Researcher: A leucine on a target strand, touched by both the sheet and the helix of an 86-residue minibinder, marks this site on a bacterial DZANK-type domain-containing protein.

The target is: MLRRICKICGRETSKELSVEGPKFFCKTCKDYPQYVELDMEPHCPQCGDLIEECVKCGTGYFCNRCKRLFSRKDLAWKDKEA

The starting binder is: NYVTVLGPWGLLMAEFIKRRVVKDRGRDVPLTFYANGNRYVIFVDLPEGRVTLFLTRDEDGRFEENENYDVIADKLLAKIARILRQ

A model of the two together, with the target as the first chain:
């Protein structure tokens, strides 16, 4: 799963829709900073289990063990093994 | 004229705005737009299945994608943005 991380503050940028294509805004910096793209895996912040990406979901990320939905910003992100 | 969906804001009841069909990689993609205030729900009917896009419009008119799911191609997102500004 692709994350776009603000180089200034280290928080994930927000994806903004634009007629010129998507732009990545940092809410903390209130600007369009340089960012790094990281291929990471989402894990449950409560139990640590890998959360499978829901391609058709817009509501959040579901942990099967905890039976809870989590927002993207609350997930425990781990580097994807090469 | 209304749809009720579970979104990043919880349960949302949104009013139909418009429907468009766009080309994406040579294929027709129906787009159905709903809104409630600054919150938007867009059904993107891809051949492989429907994707639901949730957007928030800020005070400056920027459309931010909630729960960044990179399942919609950048060119298709740009077409959606163009339709939203019509």
């Amino acid at each position: 799963m692709l994350r776009r991380i603000c180089k200034i503050c280290g928080r994930e940028t927000s994806k903004e829709l634009s007629v010129e294509g998507p732009k990545f805004f940092c809410k903390t910096c209130k600007d369009y900073p340089q960012y790094v793209e990281l291929d990471m895996e989402p894990h449950c912040p409560q139990c640590g289990d890998l959360i499978e990406e829901c391609v058709k979901c817009g509501t959040g990320y579901f942990c099967n063990r905890c039976k809870r939905l989590f927002s993207r910003k609350d997930l425990a992100w781990k580097d994807k093994e090469a | 004229n209304y749809v009720t969906v579970l979104g990043p804001w919880g349960l949302l009841m949104a009013e139909f705005i418009k429907r468009r069909v766009v080309k994406d990689r040579g294929r027709d993609v129906p787009l159905t737009f709903y809104a409630n205030g600054n919150r938007y729900v867009i059904f993107v009917d891809l051949p492989e299945g429907r994707v639901t896009l949730f957007l928030t419009r800020d005070e400056d008119g920027r459309f931010e994608e909630n729960e960044n799911y990179d399942v919609i191609a950048d060119k298709l997102l740009a077409k959606i943005a163009r339709i939203l500004r019509q």

Modeller: Every structure and binding outcome here is computed, not measured.

Researcher: Binder Phe54 touches target Gly58, and binder Phe63 pairs backbones with target Leu17. Do Phe54Met and Phe63Gln make the binder stickier?

Modeller: No, it is predicted to be less sticky. Met54 keeps its contact, but Gln63 loses the pairing, which may explain the drop.

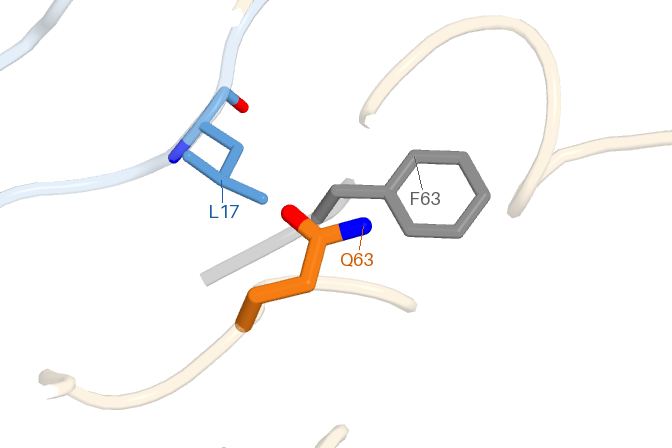
Phe63Gln beside target Leu17, with the old side chain gray, the new orange and target residues blue. These views use one predicted model apiece and draw its polar contacts as dashes; the description keeps to bonds found in a majority of the models.

Researcher: Binder Pro8 grazes target Thr59, Phe54 touches target Gly58, Glu67 hydrogen-bonds to target Arg72, and Asp70 salt-bridges target Arg4 and Lys15. Do Pro8Asn, Phe54Thr, Glu67Ala and Asp70Tyr weaken binding?

Modeller: No, predicted binding is about unchanged, so the start stays. Tyr70 meets target Glu53 and Val55, and new hydrogen bonds reach target Lys56 and Gly58, perhaps offsetting the lost bridges.

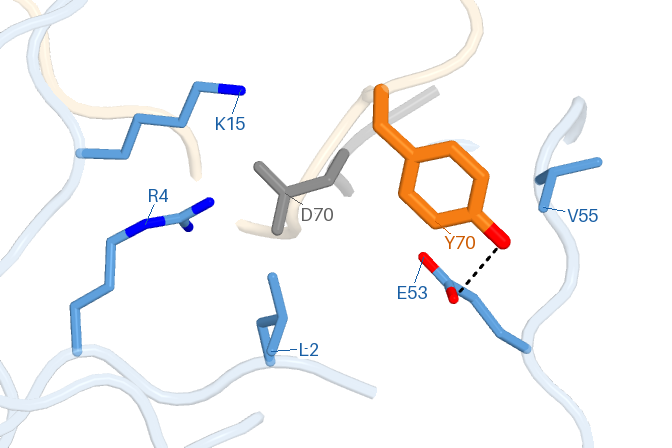
Asp70Tyr with target Arg4, Lys15, Glu53 and Val55.

Researcher: Binder Tyr69 contacts target Gly58 and Gly60, and Asp74 touches target Pro22. Does the Tyr69Glu, Asp74Asn mutant retain less affinity than the running best?

Modeller: No, it holds more predicted affinity and becomes the running best. Glu69 lies against target Lys15, while Asn74 keeps the proline contact. An acid may suit that basic neighbour, though neither mutation is isolated.

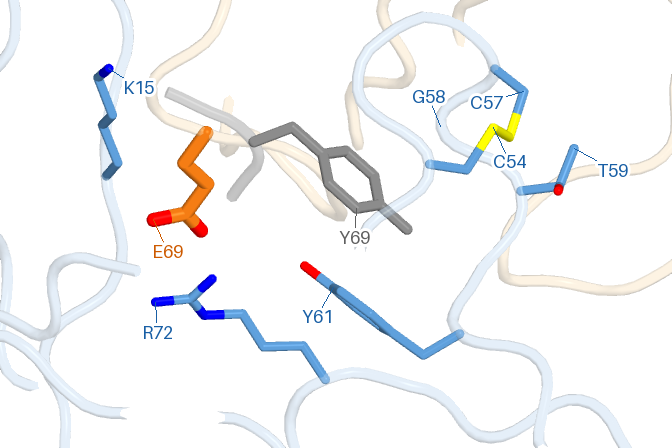
Tyr69Glu with target Lys15, Gly58 and Tyr61.

Researcher: Binder Phe54 and Asn68 touch target Gly58 and Val55 respectively, Asp70 makes its bridges, and Ala78 grazes target Val19. Do Phe54Asn, Asn68Arg, Asp70Glu and Ala78Leu make it stickier?

Modeller: No, far less sticky in the prediction. No reliable pose emerges, so contacts cannot explain why.

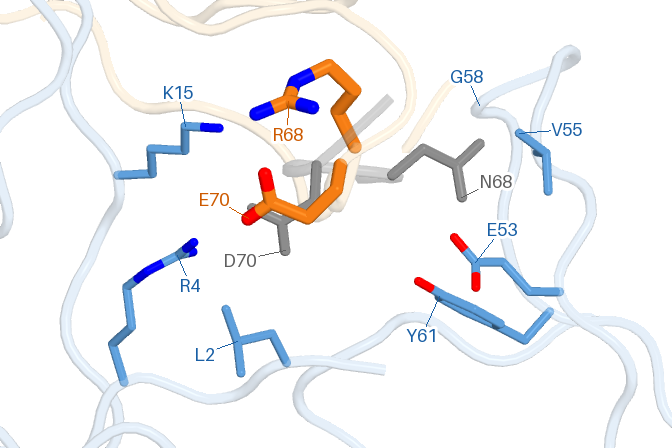
Asn68Arg and Asp70Glu, laid onto the earlier pose, near target Arg4, Lys15 and Val55.

Researcher: Binder Leu55 and Leu77 rest on target Leu17, while Glu67 contacts target Gly58, Gly60 and Arg72. Do Leu55Lys, Glu67Asp and Leu77Lys make a weaker binder?

Modeller: Yes, it is predicted to be far weaker, with no dependable pose. Placing charges against a greasy leucine is a plausible cost.

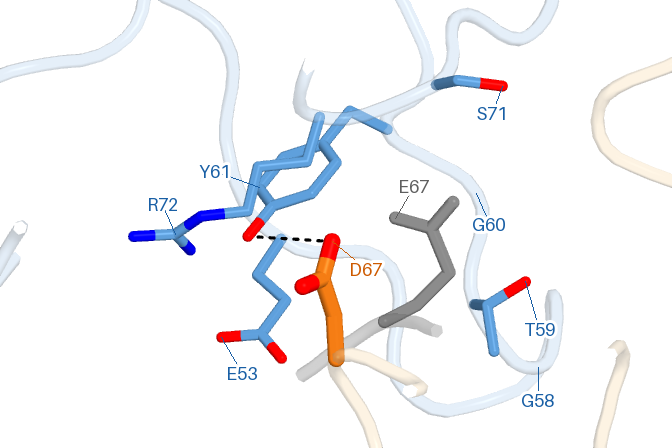
Glu67Asp with target Gly58, Gly60 and Arg72.

Researcher: Binder Glu67 has those same partners, Val71 touches target Val55, Arg82 touches target Val19, and Leu84 brushes target Leu17. Does the Glu67Gln, Val71Leu, Arg82Leu, Leu84Trp mutant retain less affinity?

Modeller: Yes, far less, as computed. Its placement is too uncertain to reveal a cause.

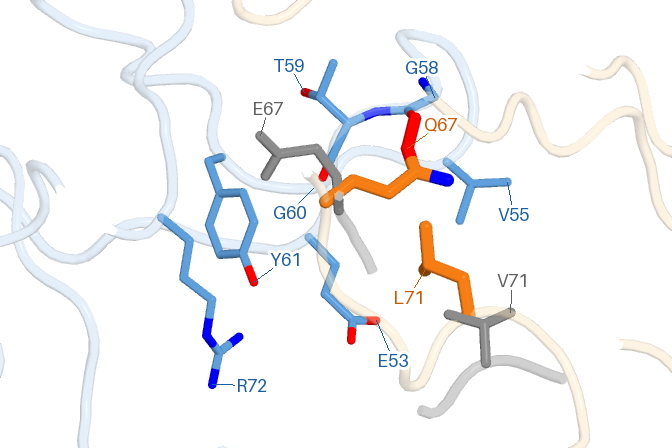
Glu67Gln and Val71Leu with target Val55, Gly60 and Arg72.

Researcher: With binder Glu67 still by those glycines and Asn74 on target Pro22, do Glu67Met and Asn74Pro make it stickier?

Modeller: No, it is modelled as about equally sticky, and neither is kept. Pro74 retains the contact, and Met67 hydrogen-bonds through its backbone to target Tyr61 and Arg72, suggesting the acid is dispensable.

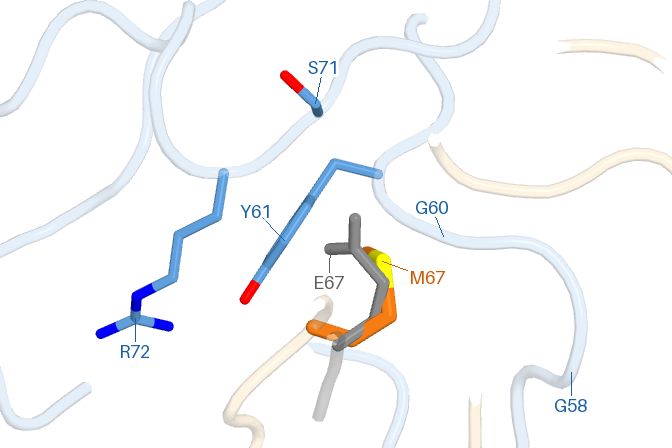
Glu67Met with target Gly60, Tyr61 and Arg72.

Researcher: Binder Pro8 skims target Gly58 and Thr59, Val51 skims target Lys56, and Arg62 engages target Glu16, Phe25 and Tyr32. Do Pro8Asn, Val51Tyr and Arg62Trp weaken binding?

Modeller: No, predicted binding is stronger, making this the running best. In a shifted pose, Asn8 pairs backbones with target Thr59, Tyr51 covers target Lys56 through Gly58, and Trp62 takes over binder Phe63's backbone pairing. Broader coverage of the target loop may help.

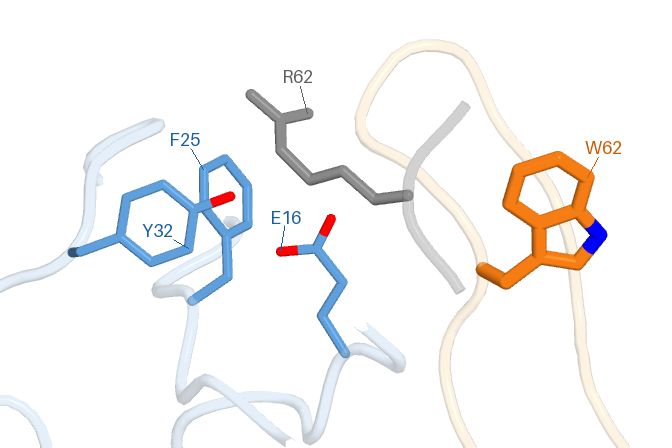
Arg62Trp with target Glu16, Phe25 and Tyr32.

Researcher: Binder Asn8 and Trp62 make those pairings, Leu55 touches target Leu17, and Asn68 hydrogen-bonds to target Cys54. Does the Asn8Pro, Leu55Val, Trp62Arg, Asn68Gln mutant retain less affinity?

Modeller: No, it is predicted to hold more and becomes the running best. The pose shifts again, restoring binder Phe63's pairing, while Val55 keeps the leucine contact. Gln68 reaches target Thr13, Lys15 and Arg72, so its extra length may contribute.

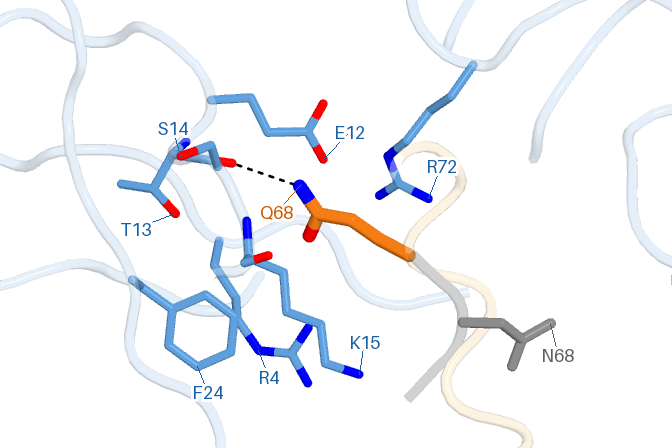
Asn68Gln near target Thr13, Lys15 and Arg72, with the old binder laid onto the new pose.

Researcher: Binder Glu48 grazes target Lys56, while Thr52 and Arg85 hydrogen-bond to target Thr59 and Leu17 respectively. Do Glu48Trp, Thr52Leu and Arg85Asn make it stickier?

Modeller: No, it is expected to be less sticky. Trp48 finds no steady partner, and Leu52 and Asn85 only brush the target, so the lost hydrogen bonds may matter.

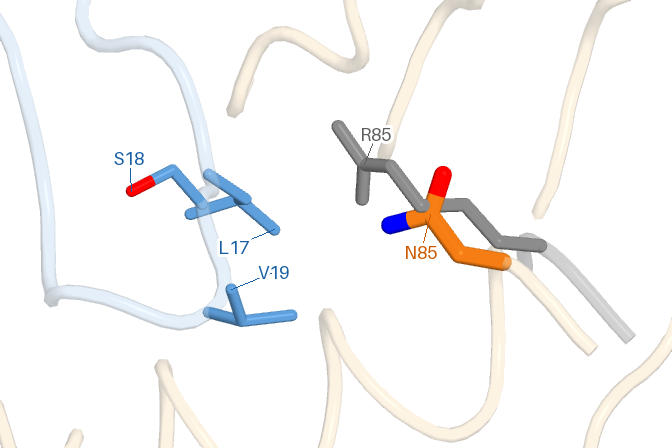
Arg85Asn with target Leu17, Ser18 and Val19.

Researcher: Binder Tyr51, Phe63, Val71 and Asn74 meet target Thr59, Leu17, Val55 and Pro22 respectively. Do Tyr51Phe, Phe63Val, Val71Met and Asn74Ile weaken binding?

Modeller: Yes, predicted binding is far weaker. Val63 and Ile74 keep their partners, but Phe51 and Met71 have no steady ones. Binder Glu67 also loses hydrogen bonds, suggesting a loosened loop.

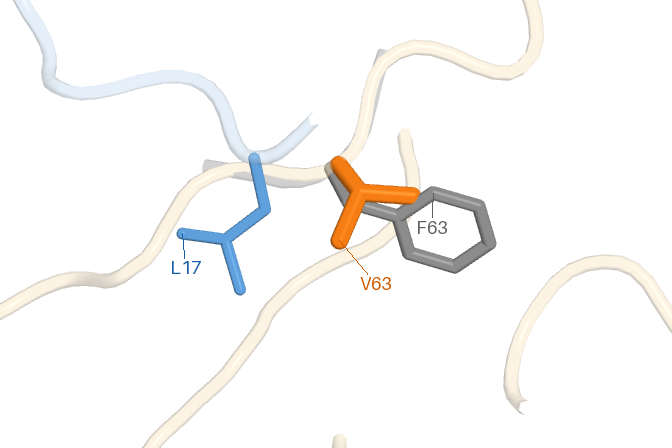
Phe63Val beside target Leu17.

Researcher: Binder Val55 and Phe63 both contact target Leu17. Does the Val55Met, Phe63Ala mutant retain less affinity?

Modeller: Yes, far less predicted affinity, without a trustworthy pose. Changing both side-chain sizes might disturb the sheet there, but that is conjecture.

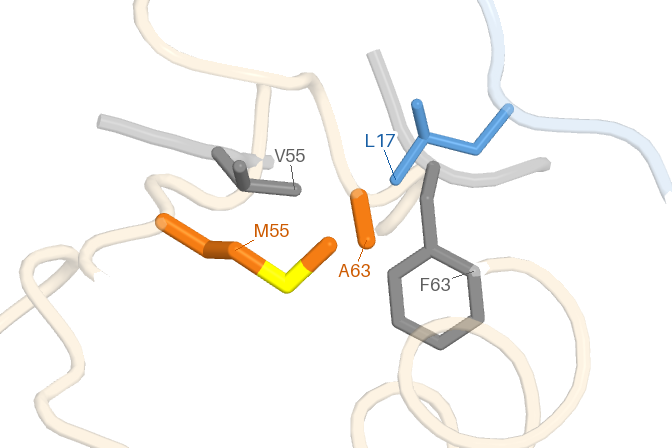
Phe63Ala and Val55Met beside target Leu17.

Researcher: Binder Phe63 pairs with target Leu17, Asn66 grazes target Arg72, Glu67 holds target Tyr61 and Arg72, and Gln68 reaches target Thr13, Lys15 and Arg72. Do Phe63Met, Asn66Glu, Glu67Gly and Gln68Asn make it stickier?

Modeller: No, less sticky, as modelled. Met63 preserves the pairing, but the mutated loop residues hardly engage, perhaps because glycine adds flexibility and asparagine shortens the reach.

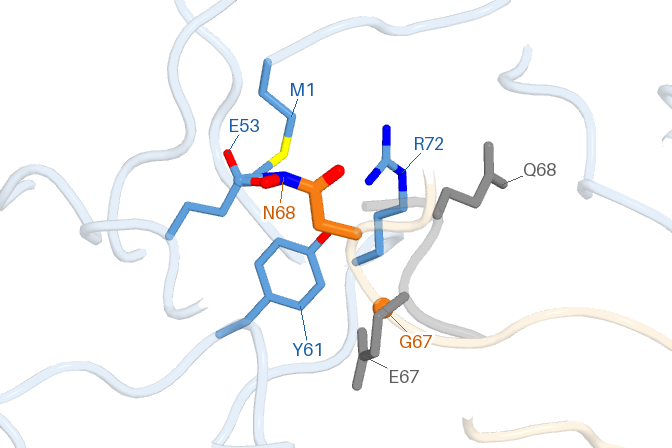
Gln68Asn and Glu67Gly near target Tyr61 and Arg72, with the old binder laid onto the new pose.

Researcher: Binder Leu6 touches target Leu69, Thr52 holds target Thr59, and Gln68 hydrogen-bonds to target Thr13. Do Leu6Ile, Thr52Tyr and Gln68Met make a weaker binder?

Modeller: Yes, weaker in the prediction. Ile6 makes only glancing contact, and Tyr52 moves onto target Cys57 and Gly58. Met68 packs broadly but lacks the bond to target Thr13, so packing may not replace hydrogen bonding here.

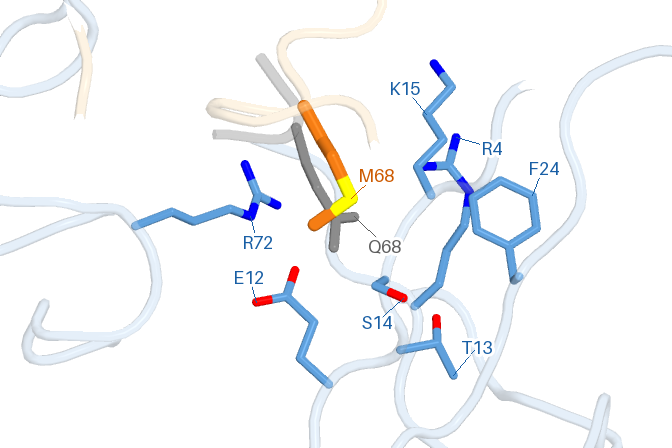
Gln68Met with target Glu12, Thr13, Ser14, Lys15 and Arg72.

Researcher: Binder Gln68 bonds to target Thr13, and Asn74 rests on target Pro22. Does the Gln68Asn, Asn74Tyr mutant retain less affinity?

Modeller: Yes, it retains less computed affinity. Tyr74 adds a hydrogen bond to target Arg4, but Asn68 misses target Thr13, again suggesting that reach matters.

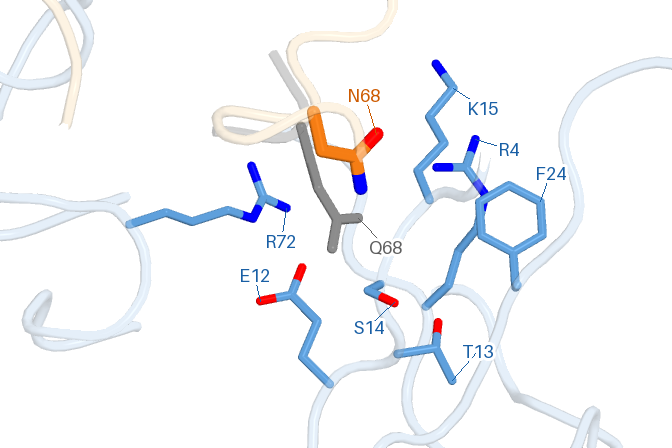
Gln68Asn with target Thr13, Lys15 and Arg72.

Researcher: Binder Arg62 contacts target Glu16, Phe25 and Tyr32, Gln68 bonds to target Thr13, and Glu69 now lines target Thr59 through Tyr61. Do Arg62Asn, Gln68Trp and Glu69Tyr make it stickier?

Modeller: No, predicted stickiness falls. Both aromatics find packing partners, but the mutated residues give up target Thr13, Phe25 and Tyr32, which may outweigh that.

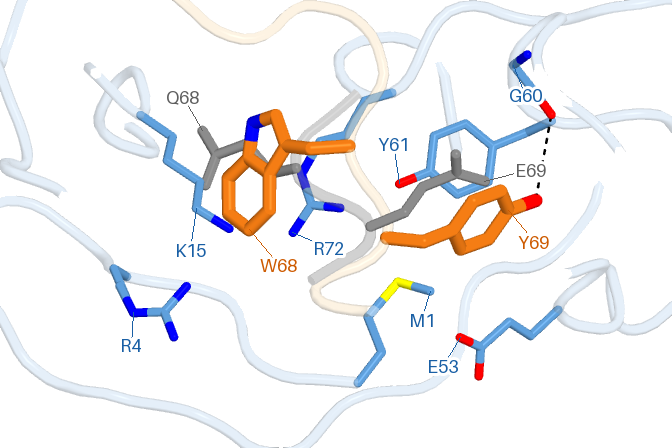
Gln68Trp and Glu69Tyr with target Lys15, Glu53, Tyr61 and Arg72.

Researcher: Binder Asp70 bridges target Arg4 and Lys15, Asn74 touches target Pro22, and Ala78 skims target Gly21. Do Asp70Trp, Asn74Phe and Ala78Trp weaken binding?

Modeller: Yes, modelled binding is far weaker. The rings lie against target Lys15, Gly21 and Pro22, but the bridges vanish and binder Glu67 and Gln68 lose contacts. Since an earlier mutant tolerates Asp70Tyr, combined bulk may be the problem.

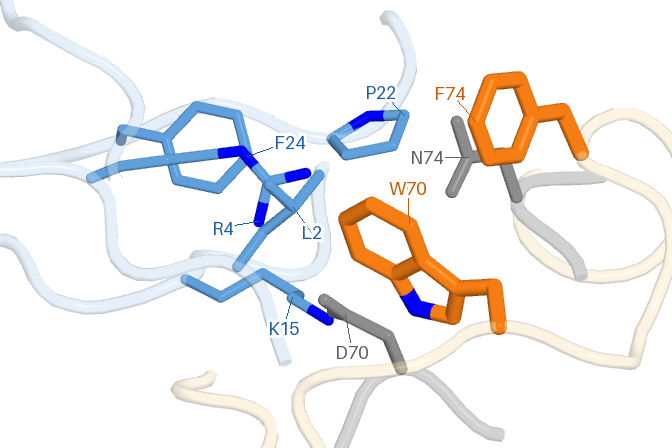
Asp70Trp and Asn74Phe with target Arg4, Lys15 and Pro22.

Researcher: Binder Phe54 touches target Thr59, and Arg85 bonds to target Leu17's backbone. Does the Phe54Leu, Arg85Thr mutant retain less affinity?

Modeller: No, it retains about the same predicted affinity and is not kept. Thr85 loses the bond, but Leu54 and binder Thr52 gain contact with target Gly58, possibly compensating.

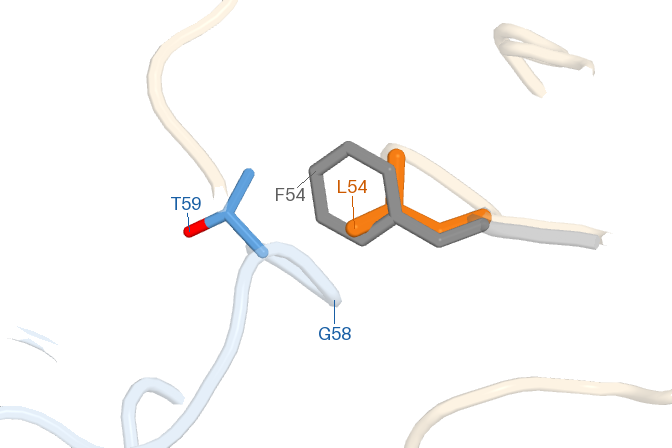
Phe54Leu with target Gly58 and Thr59.

Researcher: Which design is best overall?

Modeller: The one carrying Val51Tyr, Leu55Val, Asn68Gln, Tyr69Glu and Asp74Asn. It is predicted to bind far better than the start, with a confidently modelled interface.

Its sequence is: NYVTVLGPWGLLMAEFIKRRVVKDRGRDVPLTFYANGNRYVIFVDLPEGRYTLFVTRDEDGRFEENEQEDVIANKLLAKIARILRQ

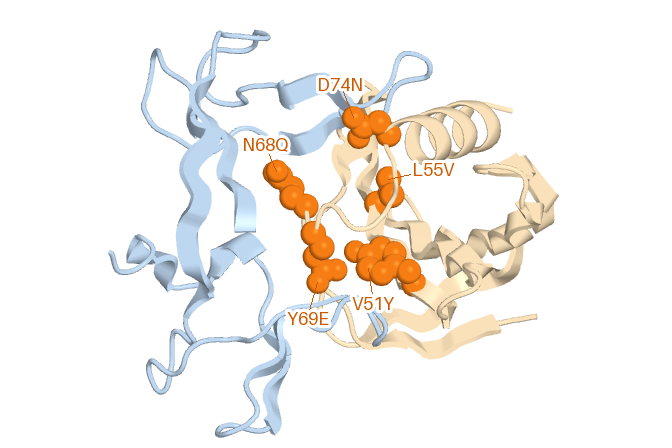
The final complex, with the target pale blue, the binder pale orange and side chains differing from the start as orange spheres.

Researcher: What does this target want from a binder?

Modeller: The predictions favor a strand whose Phe63 and Glu65 pair backbones with target Leu17 and Lys15, with nonpolar binder Val55, Leu77 and Ala81 around that leucine. In the binder's loop they favor glutamine at 68, long enough to hydrogen-bond to target Thr13, acids at 69 and 70, and compact valine at 71. Binder Tyr51 and Thr52 cover target Thr59, while positions 54, 67 and 85 tolerate some substitutions.

Because mutations come in groups, individual preferences remain inferences. The predictions argue against lysines at binder positions 55 and 77, alanine or glutamine at 63, replacing Gln68 with a shorter or nonpolar residue, and crowding 70, 74 and 78 with aromatics together.